Reshaping a nanobody against an acyl carrier protein

The target was an acyl carrier protein from Sporichthya, a member of a family of small proteins that hold growing acyl chains during biosynthesis. The binding site spanned helices and an adjoining loop, where an acidic stretch lay beside a hydrophobic patch.

Target sequence: MTTDARISADAEVLDVVRRLITEVVGEEYLLDLEIGRETSFEDDLEMESIEFVKFGSRLTAHYGGGVDFAAFLADKDLDEIIEMRVGTVVDYVIAATS

Starting nanobody: QVQLQESGGGLVQAGGSLRLSCAASERTDSIKAMGWFRQAPGREREFLAQITWKLGRTYYAESVKDRTTISRDNAKNTVYLEMNNLNADDTGIYFCAAAESMGLLGGIDFDYWGQGTQVTVSS

Here is the predicted structure of the unmutated complex.
């Protein structure tokens, strides 16, 4: 994968992730927040478990059989999940779909 | 250490409204959400509402969501509860609570509790 192709893939996946987060959290709460790779699901987006599951389900539905968010989380300990940032999800999707 | 102080309780007429406030003595960077609970005589403590601190996202118990509003004032480290159309079943002690985590894996656990303020609804 070339540097330009990776930058494009990062941007495309990040845009999808932003849209799915917005659907779960609600656009009205995100007007002053720019979602980027460093955005934390817990600390910045204030997601709780139901919303995080909903986000994961939408992500899996969008990308299909190559992406299984529940399986992705199953290999992680609690601290890794609690501290998870948007960029970690983007990297997972790129790896799973490339 | 976070300390929570409720105010605004007292005697309220049926059909009236309550307006409670809860000031945190000092909000640390660790507080992620605040909420309101109540306890009627002889019953268990009941969740009413919660609000997240950064984004102000709100959640309400189904039984009260049509007449209840939670809000916050970050500058004053204060959360508010408004409840309208009160009846005798709303009598009880109302507690403010604060949480240090959002509970990404299991829901919010409230770590700090106020002493409570009595609300009594007269007919």
């Amino acid at each position: 994968m070339t540097t330009d192709a990776r930058i494009s893939a990062d941007a495309e996946v990040l845009d999808v992730v932003r849209r799915l987060i917005t659907e779960v959290v609600g656009e009205e709460y995100l007007l002053d927040l720019e979602i980027g790779r460093e955005t934390s699901f817990e600390d910045d987006l204030e997601m709780e478990s139901i919303e995080f599951v909903k986000f994961g389900s939408r992500l899996t539905a969008h990308y299909g059989g190559g992406v299984d968010f529940a399986a992705f989380l199953a290999d992680k300990d609690l601290d890794e999940i609690i501290e998870m940032r948007v960029g970690t999800v983007v990297d997972y999707v790129i790896a799973a779909t490339s | 250490q976070v300390q929570l102080q409720e105010s605004g309780g007292g005697l309220v007429q049926a059909g009236g409204s309550l307006r409670l406030s809860c000031a945190a003595s000092e909000r640390t960077d660790s507080i992620k959400a605040m909420g309101w609970f109540r306890q009627a005589p002889g019953r268990e403590r009941e969740f009413l509402a919660q609000i997240t601190w950064k984004l102000g996202r709100t959640y309400y118990a189904e039984s009260v969501k049509d007449r209840t509003t939670i809000s916050r004032d970050n500058a004053k480290n204060t959360v508010y509860l408004e409840m309208n159309n009160l009846n005798a079943d709303d009598t009880g002690i109302y507690f403010c609570a604060a949480a240090e985590s959002m509970g990404l894996l299991g829901g919010i656990d409230f770590d700090y509790w106020g002493q409570g303020t009595q609300v009594t609804v007269s007919s």

The nanobody met the site with its CDR2 and CDR3 loops and one CDR1 lysine. Residues are numbered sequentially along each chain, not by an antibody scheme. All structures and outcomes here were computed, and no binding was measured. Each step mutated the best design so far and was compared with it.

The first step was R57->Y in CDR2. The arginine lay against target V25 and Y29, hydrogen-bonded to the backbone of L45 and E46, and formed a salt bridge with E51. Predicted binding was reduced, and the variant could not be placed reliably on the target. Tyrosine lacks the positive charge that probably anchored this position.

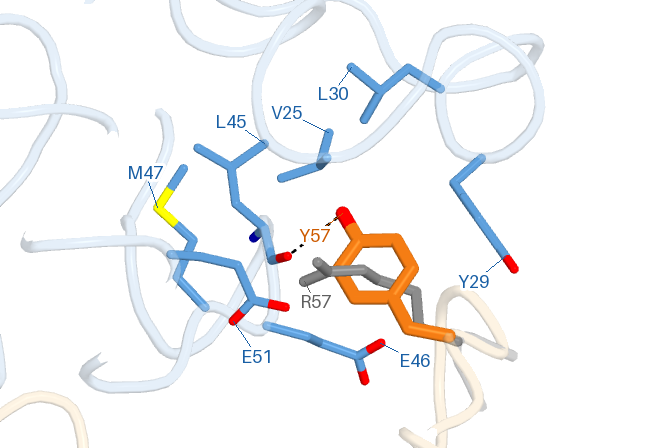
R57->Y near target V25, Y29, L45, E46 and E51, with the old side chain gray, the new one orange and target residues blue. In every panel, a dashed line is a polar contact in that particular model; the text follows the consensus of the predictions, so the two can differ.

G56->N changed the neighboring glycine, which only grazed target Y29 and E46. Predicted binding was unchanged. Asparagine remained just as peripheral, and although binder L104 picked up target I82, the starting design was kept.

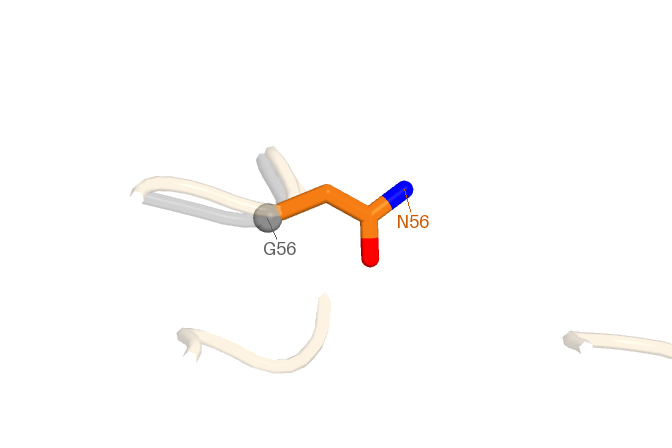
G56->N, with no target residue close enough to be drawn.

R57->I put a branched hydrocarbon in place of the arginine that reached target E51 and the L45 and E46 backbone. The variant was predicted to bind more weakly and had no dependable binding mode. Isoleucine might suit target V25 and Y29, but its side chain can form neither hydrogen bonds nor a salt bridge.

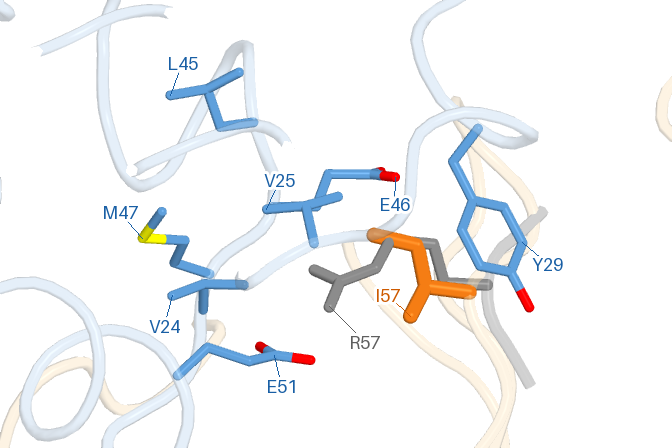
R57->I among target V25, Y29, L45, E46 and E51.

Next came W53->R/L105->F/D109->P. W53 bonded to target E46 through its backbone, L105 in CDR3 rested on target L78, I81 and I82, and D109 had no persistent contact. Together they left predicted binding unchanged. R53 kept the bond, which needs no particular side chain, while F105 retained L78 and I81 but not I82. P109 stayed clear of the target.

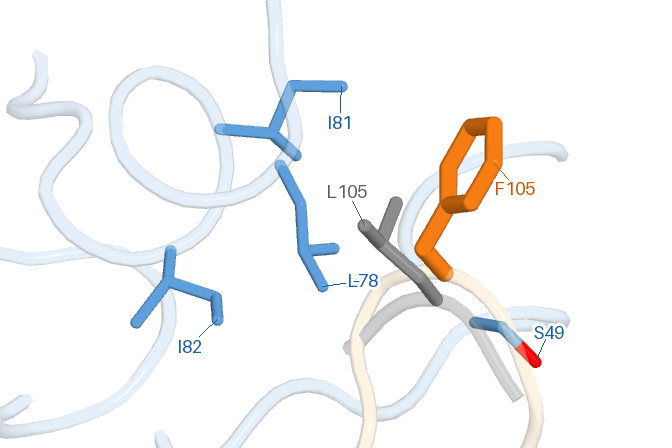
L105->F beside target L78, I81 and I82.

T52->V/R57->T/Y59->D altered three polar CDR2 residues: T52 hydrogen-bonded to target E46, while R57 and Y59 both engaged target E51. The result was a large predicted loss, with no reliable placement. Removing hydrogen-bond donors and adding a negative charge beside an acidic surface could each have contributed.

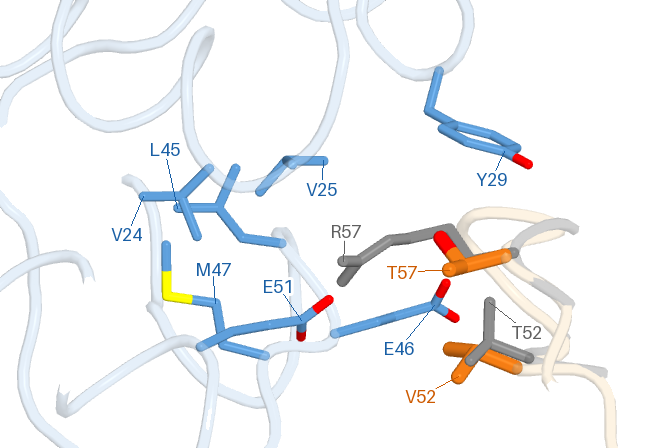
R57->T and T52->V, laid onto the earlier design's pose, near target Y29, E46 and E51.

L105->M tested a more flexible side chain where leucine met target L78, I81 and I82. It made no appreciable difference to predicted binding. Like phenylalanine, methionine touched L78 and I81, suggesting that this patch accepted several hydrophobic shapes.

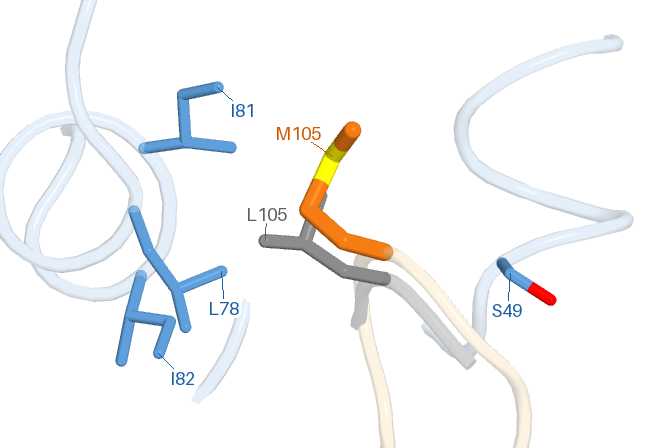
L105->M beside target L78, I81 and I82.

Y59->R/G107->L replaced the tyrosine bonded to target E51 and a CDR3 glycine that brushed target S49. Predicted binding held level. R59 formed a salt bridge with target E48, binder Q50 gained a hydrogen bond to the same glutamate, and L107 made no lasting contact. The new polar contacts may simply have offset the lost one.

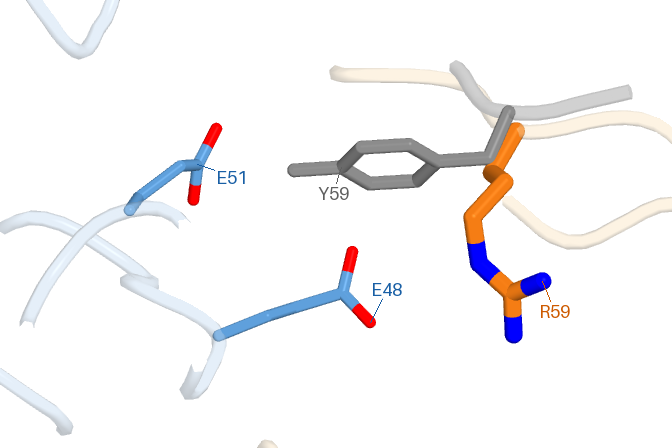
Y59->R near target E48 and E51.

R57->Y/T58->M/L104->K combined the earlier tyrosine substitution with changes to T58, which skimmed target Y29, and L104. That leucine nestled against target E42, M47, F52 and I81 and shared a backbone hydrogen bond with S49. Predicted binding was greatly reduced, and the complex was too uncertain to interpret. Burying a lysine in a largely hydrophobic pocket may have compounded the loss of R57.

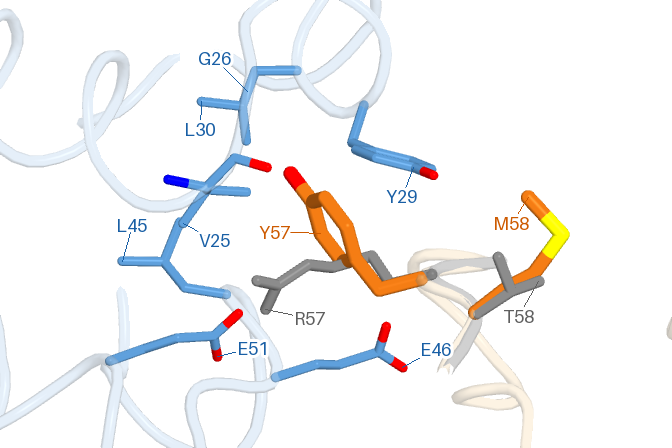
R57->Y and T58->M, laid onto the earlier design's pose, near target V25, Y29, E46 and E51.

K54->H/R57->Y exchanged both the arginine paired with target E51 and a lysine that bridged to target D44 and hydrogen-bonded to D43 and E46. This variant was predicted to bind far more weakly, again without a trustworthy placement. Because it fared worse than R57->Y alone, K54 probably mattered too; histidine is shorter and mostly uncharged.

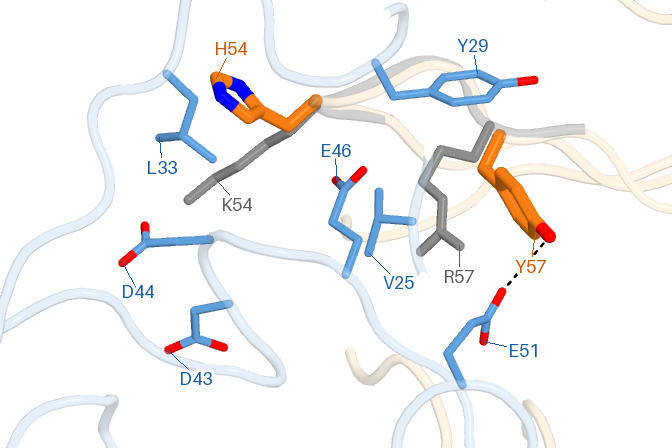
R57->Y and K54->H near target D43, D44, E46 and E51.

G56->Y/L104->V enlarged the glycine at the edge of target Y29 and E46 and shortened the leucine in the pocket around target F52. A predicted loss followed. Y56 remained marginal, while V104 kept E42 and F52 but lost M47, I81 and the bond to S49. An underfilled pocket was a likely cause, although the tyrosine could not be excluded.

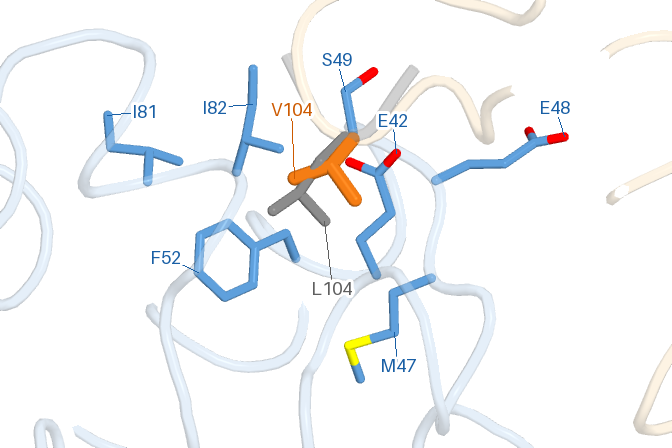
L104->V among target E42, M47, S49, F52 and I81.

R57->K/L104->I changed the arginine at target E51 and the leucine at target F52 while preserving their charge and size, respectively. Predicted binding was greatly improved, and this became the best design so far. K57 kept the salt bridge and the bonds to the L45 and E46 backbone, and lay along Y29 and E46. I104 retained E42, M47 and F52 and reached F41 and I82, giving up I81 and the S49 bond. Isoleucine may have fitted the pocket better, but neither mutation was tested alone.

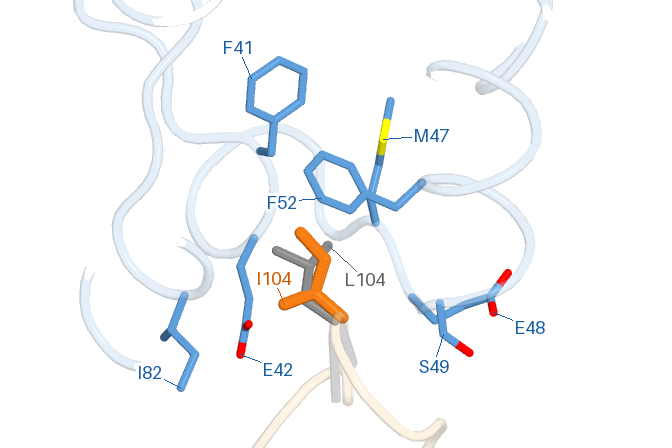
L104->I among target F41, E42, M47, F52 and I82.

On this new background, L105->V shortened the leucine that had covered target L78, I81 and I82. The variant was predicted to bind more tightly and was carried forward. Valine kept L78 and I81, and binder M102 gained contact with target E48. Methionine and phenylalanine had touched the same pair without benefit, so those contacts did not explain the gain; a compact side chain may have sat more comfortably beside I104.

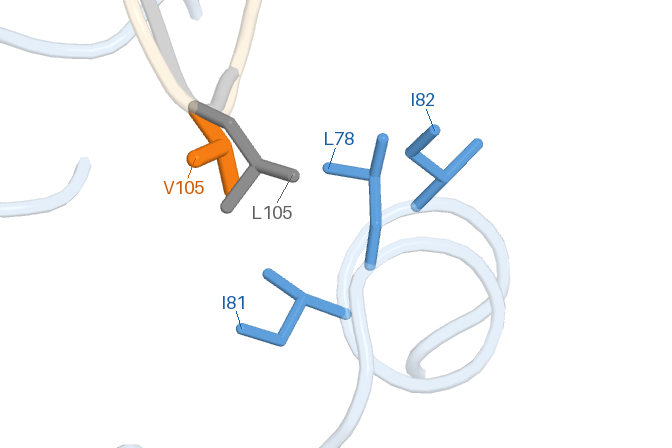
L105->V beside target L78, I81 and I82.

L55->F enlarged a CDR2 leucine that leaned on target L45 and E46 and bonded to E46 through its backbone. Predicted binding fell sharply. The ring added contacts with target Y29 and L30, but binder K57 lost its bond to the L45 backbone and its packing against E46, and M102 lost E48. The extra bulk apparently disturbed more valuable interactions nearby.

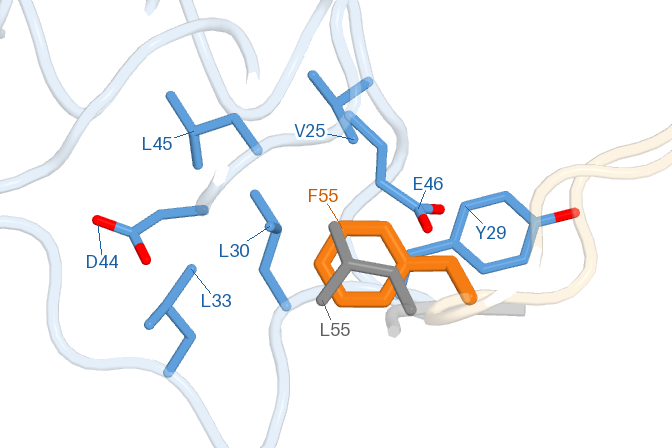
L55->F among target Y29, L30, L45 and E46.

G107->E added an acidic side chain to a glycine whose backbone now hydrogen-bonded to target S49. Predicted binding was reduced. E107 made no sustained contact, the S49 bond shifted to binder G106, and M102 lost target E48. Leucine had been tolerated here in an earlier combination, so repulsion from the acidic target was a more plausible cause than size alone.

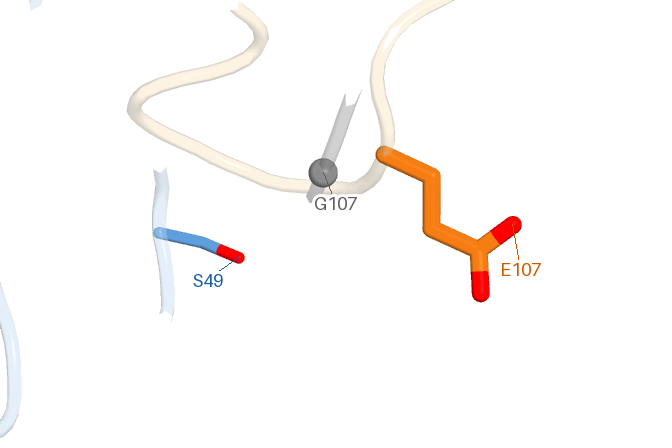
G107->E near target S49.

Y59->K/M102->I replaced the tyrosine on target E51 and a CDR3 methionine that touched target E42, E46 and E48, with a backbone bond to E42. There was no net change in predicted binding. I102 kept those contacts and added M47, while K59 only grazed E48. Binder Q50 gained a bond to E48, but K32 lost its salt bridge to target D43 and G107 its bond to S49. Gains and losses seemed to balance, and the pair was set aside.

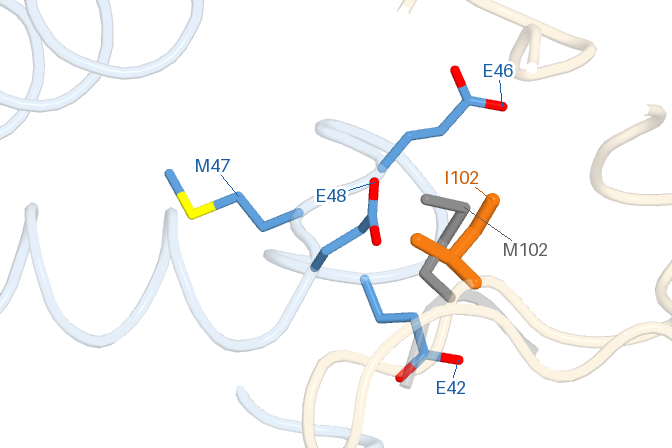
M102->I beside target E42, E46, M47 and E48.

M102->I/F110->Y paired the same change beside target E42, E46 and E48 with one at a phenylalanine that had no regular target contact. Predicted binding again stayed the same. I102 added target M47 and Y110 remained off the interface, suggesting that the extra M47 contact was worth little by itself.

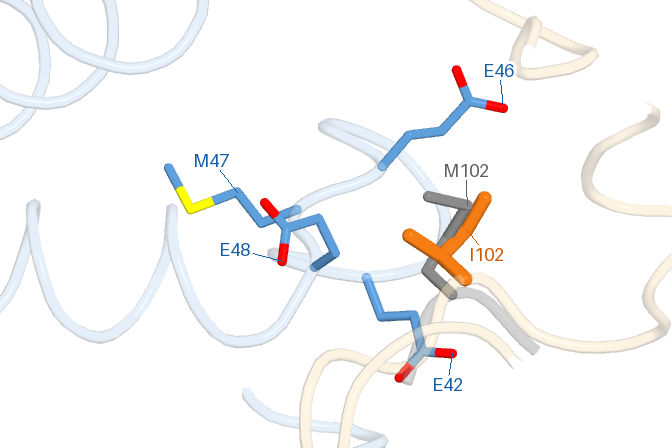
M102->I, from the M102->I/F110->Y variant, beside target E42, E46, M47 and E48.

K57->L/Y59->M made both CDR2 partners of target E51 hydrophobic, including the lysine bonded to the target's L45 and E46 backbone. A large predicted loss resulted, and no convincing complex emerged. Y59 had been replaceable in other combinations, so suspicion fell mainly on position 57, where every uncharged substitution had accompanied a loss.

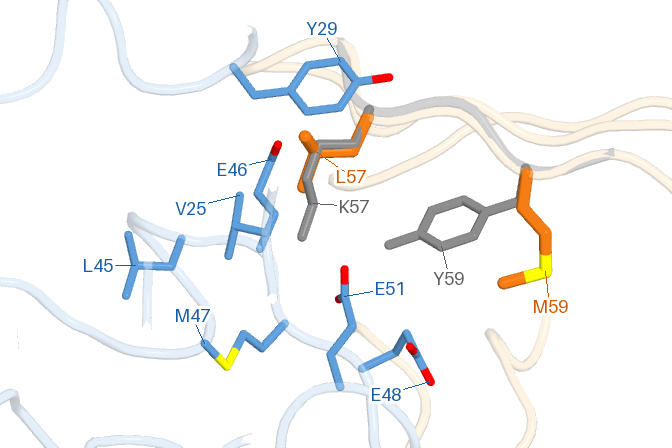
K57->L and Y59->M, laid onto the earlier design's pose, near target Y29, E46, E48 and E51.

Y59->K/M102->I/I108->L revisited the residues at target E51 and E42 and also changed a CDR3 isoleucine that had no stable contact. Predicted binding was improved, and all three mutations were kept. L108 settled against target E48, I102 added M47, and binder Q50 bonded to E48, while G107 kept its bond to S49. Since Y59->K/M102->I alone had been neutral, I108->L made the difference on this background, perhaps by covering the hydrocarbon part of E48 and steadying the loop.

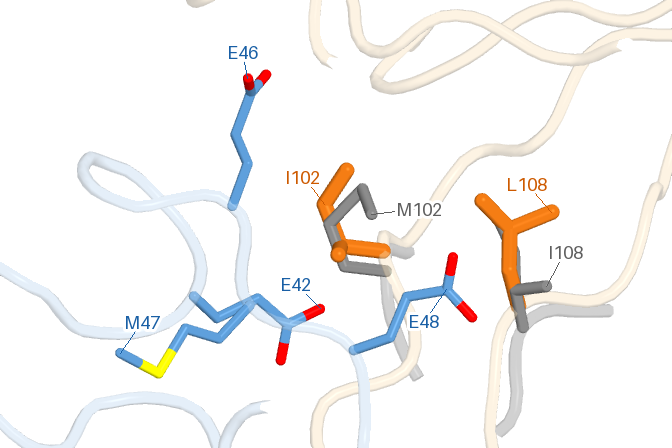
M102->I and I108->L near target E42, E46, M47 and E48.

L108->F put an aromatic ring where that leucine met target E48. The variant was predicted to bind more weakly and was not kept. F108 lost the contact, and the backbone bonds from binder G103 to target E42 and from G107 to target S49 also disappeared. The ring probably did not fit without shifting CDR3.

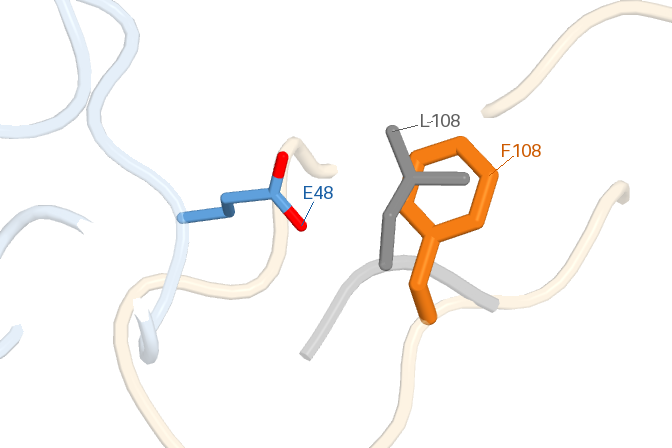
L108->F near target E48.

The best design overall carried R57->K/Y59->K/M102->I/L104->I/L105->V/I108->L. It was predicted to bind far more tightly than the starting nanobody, and its interface was modelled with confidence.

Final nanobody: QVQLQESGGGLVQAGGSLRLSCAASERTDSIKAMGWFRQAPGREREFLAQITWKLGKTKYAESVKDRTTISRDNAKNTVYLEMNNLNADDTGIYFCAAAESIGIVGGLDFDYWGQGTQVTVSS

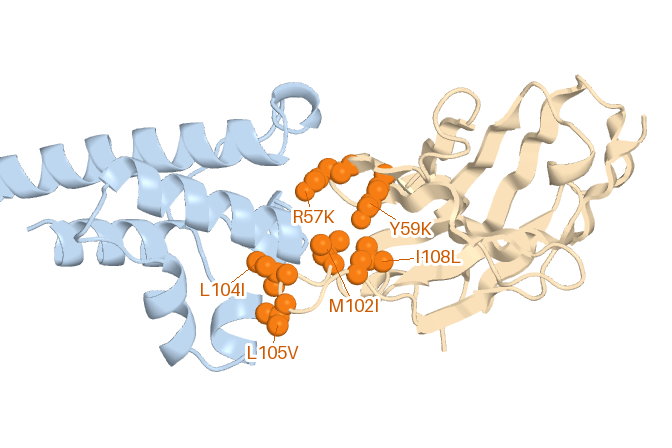
The final complex, with the target pale blue, the binder pale orange and side chains that differ from the start as orange spheres.

Against this target, the predictions favored a positively charged, hydrogen-bonding CDR2 and a closely fitted aliphatic CDR3. Binder position 57 needed a long cationic side chain to reach target E51 and the L45 and E46 backbone. K54 paired with target D44, binder residues 52 to 55 held target E46, and leucine suited position 55. In CDR3, the favored combination was isoleucine at 104 in the pocket of target F41, F52 and I82, valine at 105 on target L78 and I81, and leucine at 108 against target E48. Binder I102, G103 and G107 supplied backbone bonds to target E42 or S49, while positions 53, 56, 59, 109 and 110 tolerated some substitution. The predictions argued against uncharged residues at 57, phenylalanine at 55 or 108 and glutamate at 107, and, less certainly, against a small or charged residue at 104.